The target is a DNA-binding MarR family transcriptional regulator from the Terrabacteria group, possibly just one domain of it.

Target sequence: MDRTDKEEFIFGSILLLSNKLQIMGDRILPDLTLKQWFLLLVISKMDADEKSVNTISSFIGSTRQNVKKMLIHLESKGFILIHKSQKDSRALNVELTKKSYQYFIDNANNAAQRVNSLFSDFSDKEIDTVKDFLEKFHGCVETYNGEDISNE

Starting nanobody, numbered sequentially: QVQLVESGGGSVQAGGSLRLSCAASGYTDSILAMAWFRQAPGKGDERVAVILNMFALTNYADSVKGRFTISQDNAKNTVYLQMNSLKPEDTALYYCASRDGKYPTNTYTNWGQGTQVTVSS

Computed backbone of the complex, before any changes:
């Protein structure tokens, strides 16, 4: 394979693996889809003052409409509280409930074991190389677009 | 404890570029996020960029979107801010901060001393 063929393989494989990993994650996670779990995880890592729909959308690279749908669903399940921003009463802010933190505690070991088993045949060097590649590639995509992909 | 040291500041003409570095040392395993802040004379702090260590997720202030890029090199425990198309309004003391902990009630607990960026007309 020449370099261009390898580049195209990487690009296409990221798209394909995203779909397959989502199917796998949806089967493993109780009560949540993989995307809903990822949304909660990102919110848990954000600064408390910045848990707005717009900022969440910016972080996860999804539209505000899609993020809002997921947040409403998570609120109905008791995972989050949605309230008006103190700084802008028309903006919505999000707060994780004890149910969300308990969910992370209850599922941490099982999720970690399954991820570990997916990578068990790879060396530490291979893992380091791919992690560094993905971080750099993410930065390249952000620079190429010249805008935050969550603005949509 | 985490110690943060910035470098790469300086003077540049408008339209130019600079790259800032923030090296982290000490007990870095607990770091959840790294951020760049700036403080212009007589103004409050502004967070211009943040990167979450998990998945390298990024967010930017509206004033710098499309011009600034935050990135990290975990092998060196270093975070970068690439600043392109610089404007005089970007003149400020730039400093990095880290936030540790696993849950959203934590604040930025470690701060660097800062590096001056000056953009002339």

All structures here are computed, and every effect on binding is a model's judgment of the interface, not a measurement.

What does Leu52Phe + Tyr108Val do? These swaps sit in the binder's CDR2 and CDR3 loops. The starting design has no reliable pose, so neither old residue has known contacts.

Prediction: The variant is less likely to bind, by the model. Its pose is also uncertain, and neither swap can be singled out.

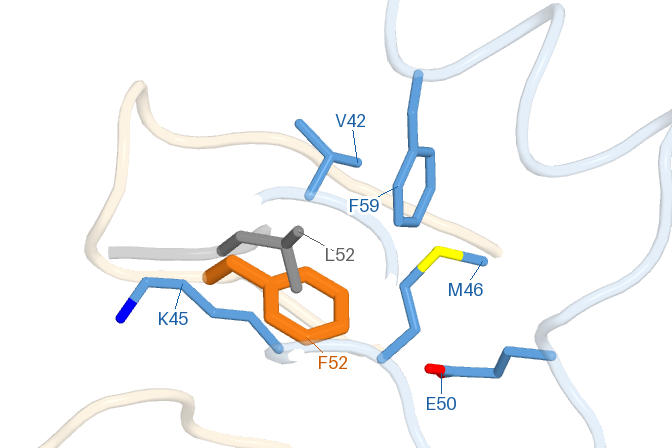
Leu52Phe near target Val42, Lys45 and Phe59, with the old side chain gray, the new one orange and target residues blue. Dashes in these pictures mark polar contacts in a single prediction; only those that persist from model to model count as bonds in the text.

How about Phe55Val, which shrinks a CDR2 aromatic with no assigned partner?

Prediction: The calculation disfavors it. With the pose still unresolved, contacts cannot say why.

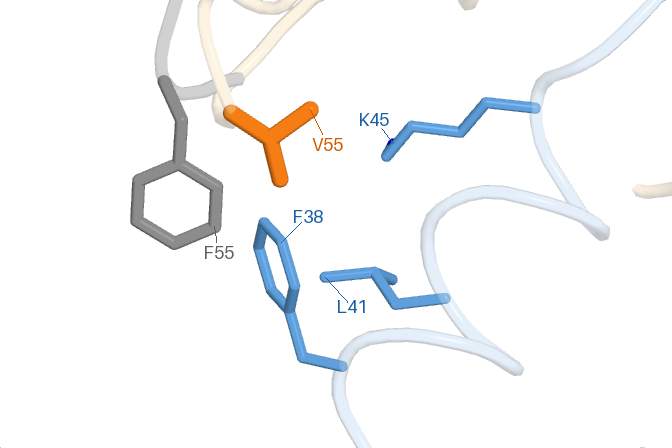
Phe55Val beside target Phe38, Leu41 and Lys45.

What happens with Leu57Tyr, which puts a ring in place of a CDR2 leucine whose contacts are unknown?

Prediction: The model rates binding less likely. No dependable pose emerges to explain it.

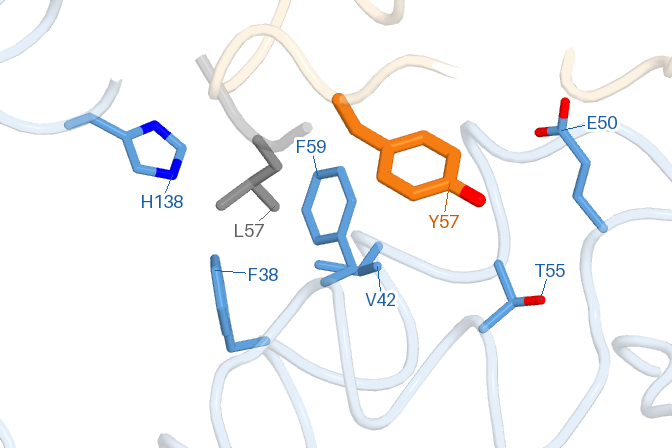
Leu57Tyr with target residues including Phe38, Val42 and Phe59.

And Met54Leu? This CDR2 methionine has no established contacts either.

Prediction: The swap is favored by the calculation, and the variant becomes the parent, the design that subsequent swaps build on. A pose now emerges, with Leu54 against Leu41 and Val42 on a target helix. A branched, less flexible side chain may settle more readily on this hydrophobic patch.

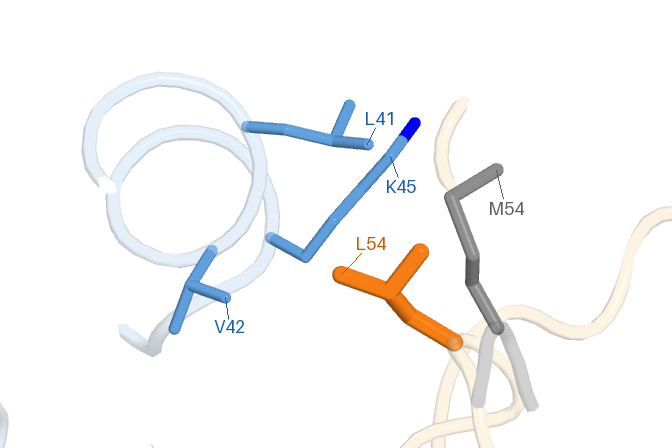
Met54Leu beside target Leu41, Val42 and Lys45.

What does Phe55Met change? In the parent, Phe55 rests against target Phe38, and its backbone hydrogen-bonds to target His138.

Prediction: Binding becomes less likely, by the model. Met55 still reaches Phe38, but the His138 bond disappears, as do binder contacts with target Lys45 and Ser44. Since valine also fell short, the aromatic ring probably matters.

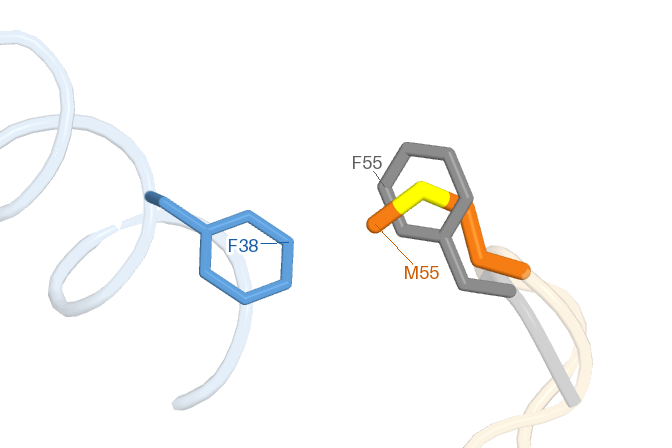
Phe55Met next to target Phe38.

How does Leu52Lys + Phe55Ser fare? Binder Leu52 touches target Phe59, while Phe55 contacts target Phe38 and His138.

Prediction: The calculation strongly disfavors the pair, and the model can no longer place the binder reliably. Removing two hydrophobic partners of the target's phenylalanines is the likely cause, though their shares cannot be separated.

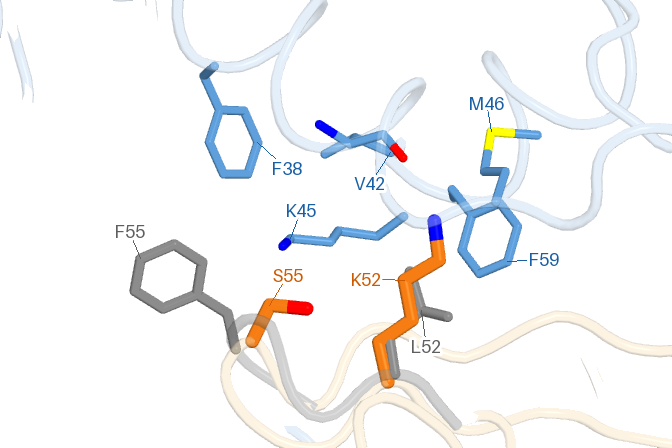
Leu52Lys + Phe55Ser laid onto the parent's pose, with target residues including Phe38 and Phe59.

What about Leu32Glu in CDR1, where the leucine lies against target Lys45?

Prediction: This variant is far more likely to bind, by the model, and takes over as parent. Glu32 forms a salt bridge with Lys45, and binder Tyr103 gains contacts with target Ser44, Lys51 and Leu96. An acid plausibly suits this spot because it complements the lysine's charge, which leucine cannot do.

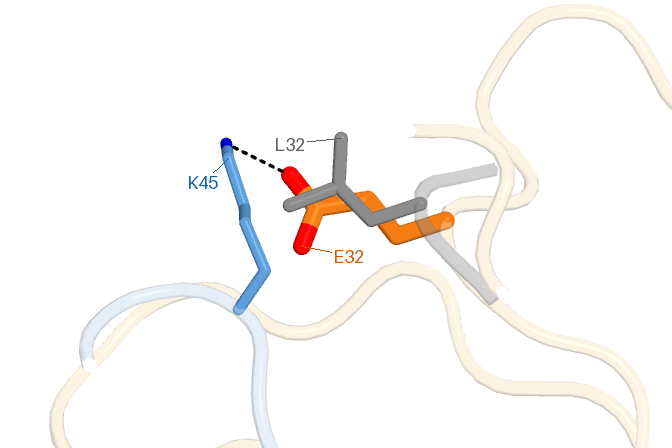
Leu32Glu beside target Lys45.

What follows from Val50Ile + Arg99Lys? Val50, in CDR2, touches target Phe59. Arg99, in CDR3, makes a salt bridge with target Asp47 and a hydrogen bond to the backbone of target Lys45.

Prediction: The pair is disfavored by the calculation. Ile50 keeps Phe59 and Lys99 keeps the salt bridge, but the backbone bond and Tyr103's recent contacts are lost. Lysine may be unable to serve two partners as arginine's broad tip does, although Ile50 could also contribute.

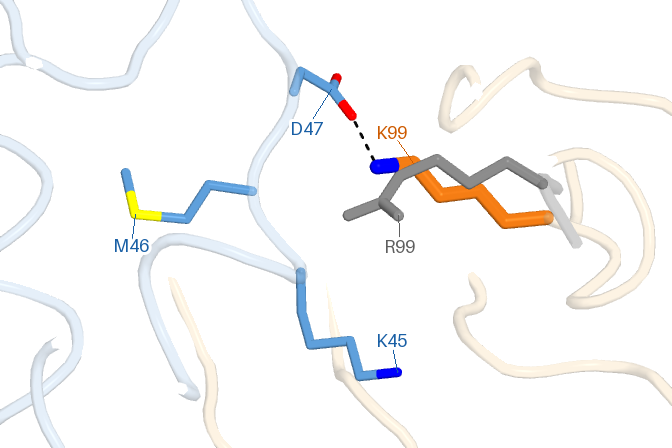
Arg99Lys with target Lys45, Met46 and Asp47.

Where does Ala56Arg + Tyr103Asp lead? Ala56, in CDR2, touches target Glu135. Tyr103, in CDR3, lies against target Ser44, Lys51, Leu96 and Tyr101, and hydrogen-bonds to the Leu96 backbone.

Prediction: The model finds binding more likely, so both swaps enter the parent. Arg56 forms a salt bridge with Glu135, despite the like charge of target Lys131 nearby, while Asp103 has no lasting contact. Binder Asn59 gains a hydrogen bond to target Ser58, and Glu32 now touches Lys45 without a salt bridge. The new charge pair may outweigh the lost contacts, but neither swap is tested alone.

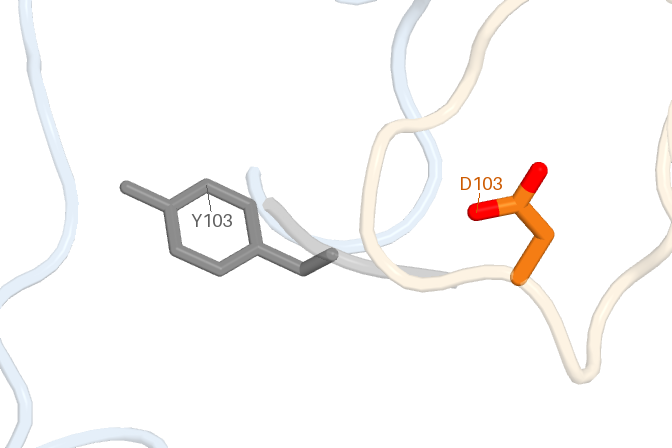
Tyr103Asp with the old binder laid onto the new pose, and no target residue close enough to draw.

What is the effect of Leu54Ser + Asn59Pro in CDR2? Leu54 covers target Leu41, Val42 and Lys45. Asn59 hydrogen-bonds to target Ser58 and touches target Phe59.

Prediction: Binding is much less likely, by the model. Ser54 retains only Lys45, and Pro59 retains only Phe59. Serine is probably too small and polar for the hydrophobic patch, while proline loses the hydrogen bond and may distort the backbone. Either could drive the drop.

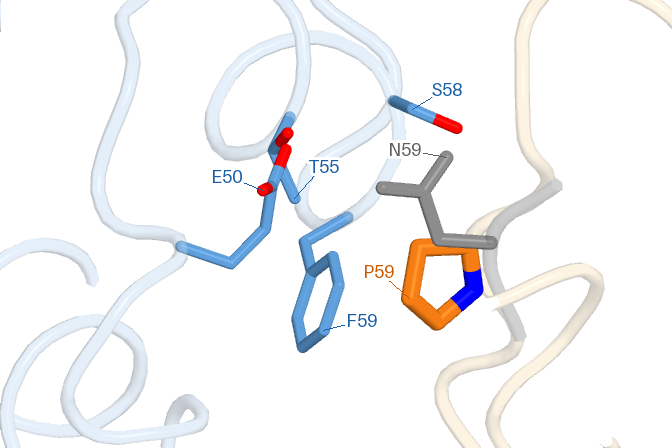
Asn59Pro with target Glu50, Thr55, Ser58 and Phe59.

How does Asn106Asp play out? This CDR3 asparagine hydrogen-bonds to the backbones of target Ser44 and Met46, touches target Asp47 and Ala48, and pairs backbone to backbone with Ala48.

Prediction: The calculation favors the parent. Asp106 keeps Ala48 and gains a salt bridge with target Lys51, but loses Ser44, Met46 and Asp47. A likely reason is that aspartate's side chain cannot donate hydrogen bonds to backbone carbonyls, and its charge suits Asp47 poorly.

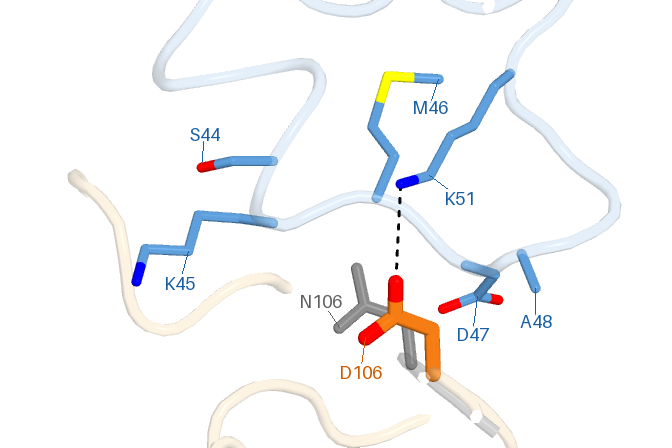
Asn106Asp beside target Ser44 through Ala48, and Lys51.

What about Asn106Lys, replacing the same asparagine that contacts target Ser44, Met46, Asp47 and Ala48?

Prediction: The model sees little difference, and the parent stays. Lys106 loses the Met46 bond but keeps the other contacts. Like asparagine, it can donate a hydrogen bond to the Ser44 backbone, which may explain the tolerance.

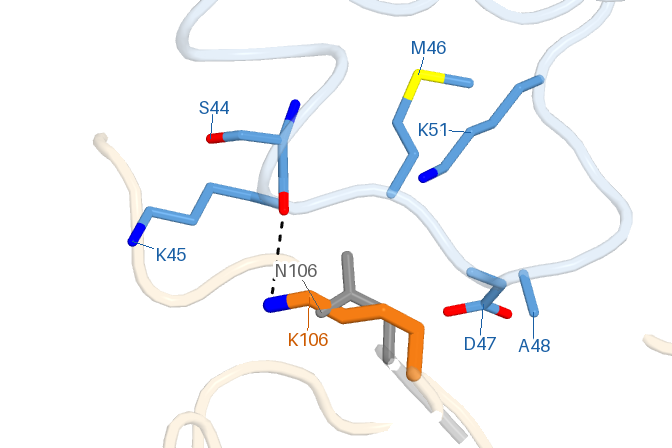
Asn106Lys beside target Ser44 through Ala48, and Lys51.

What comes of Arg56Leu + Leu57Thr? Arg56 pairs with target Glu135 near Lys131, and Leu57 sits on target Val42 and Phe59.

Prediction: The pair is heavily disfavored by the calculation. Leu56 touches target Leu134, Glu135 and His138, with a backbone bond to His138, but cannot form a salt bridge. Thr57 only grazes target Phe38, Val42 and Phe59, and binder Asn59 and Asn106 lose contacts too. The missing charge and thinner hydrophobic packing may both contribute.

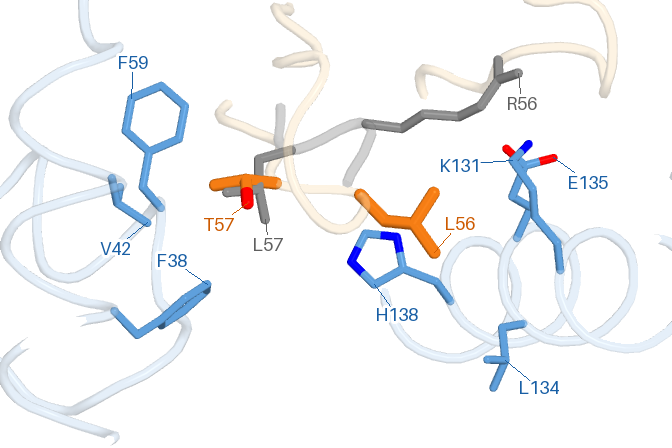
Arg56Leu + Leu57Thr with target residues including Val42, Phe59, Glu135 and His138.

How does Leu52Tyr + Leu54Phe compare? Leu52 touches target Lys45 and Phe59, and Leu54 touches target Leu41, Val42 and Lys45.

Prediction: Binding is about as likely as before, by the model, so the parent is kept. Tyr52 retains Phe59, reaches target Met46, and hydrogen-bonds to target Glu50 and the Asp47 backbone. Phe54 trades Leu41 for Phe59, while binder Leu57 loses Val42 and Asn59 shifts from Ser58 to Glu50. Gains and losses appear to cancel.

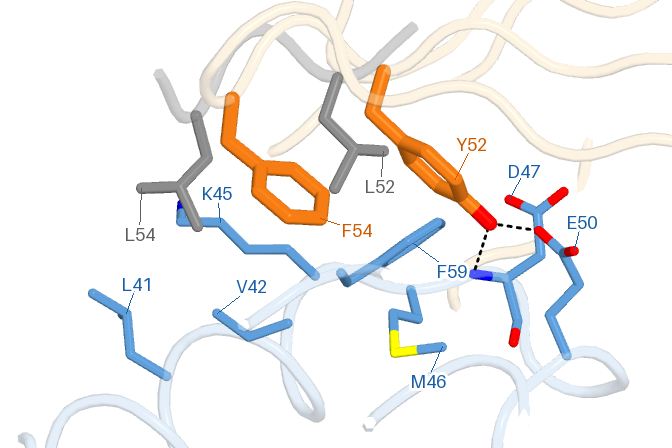
Leu52Tyr + Leu54Phe with target residues including Val42, Lys45, Glu50 and Phe59.

What does Arg99Ile do? Arg99 lies against target Asp47, forms a salt bridge with it and hydrogen-bonds to the target Lys45 backbone.

Prediction: The calculation disfavors the swap. Ile99 still touches Asp47 but makes neither polar bond, and framework Arg47 of the binder also loses its bridge to Asp47. As the lysine variant hinted, this site seems to need both charge and hydrogen bonding.

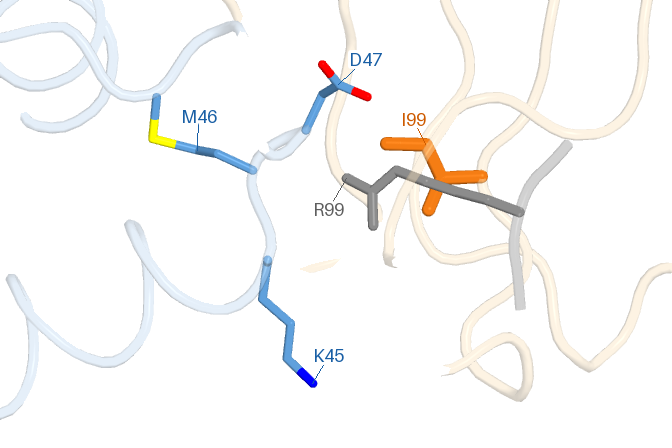
Arg99Ile with target Lys45, Met46 and Asp47.

The best design overall carries Leu32Glu + Met54Leu + Ala56Arg + Tyr103Asp. It has a confidently modelled interface and is predicted to be far more likely to bind than the start.

Final sequence: QVQLVESGGGSVQAGGSLRLSCAASGYTDSIEAMAWFRQAPGKGDERVAVILNLFRLTNYADSVKGRFTISQDNAKNTVYLQMNSLKPEDTALYYCASRDGKDPTNTYTNWGQGTQVTVSS

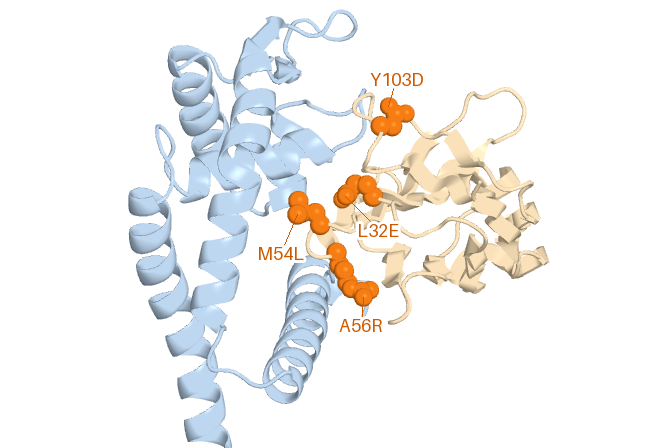
The final complex, with the target pale blue, the binder pale orange and the changed side chains as orange spheres.

For this target, the predictions favor a hydrophobic CDR2 covering its Phe38, Leu41, Val42 and Phe59. That means phenylalanine at binder position 55 and leucines at 52, 54 and 57, with Tyr52 and Phe54 tolerated together.

Around that core, they favor complementary charges: binder Glu32 by target Lys45, Arg99 and framework Arg47 by target Asp47, and probably Arg56 by target Glu135. The Glu32 salt bridge comes and goes without tracking the outcome, so it is no guide by itself. Binder position 106 does best with a hydrogen-bond donor for the target's backbone, and Asn59 supplies a bond to target Ser58.

The predictions argue against small or polar replacements in the hydrophobic core, an acid at 106 and giving up arginine at 99. The steepest drops all come from paired swaps, so the blame within each pair remains uncertain.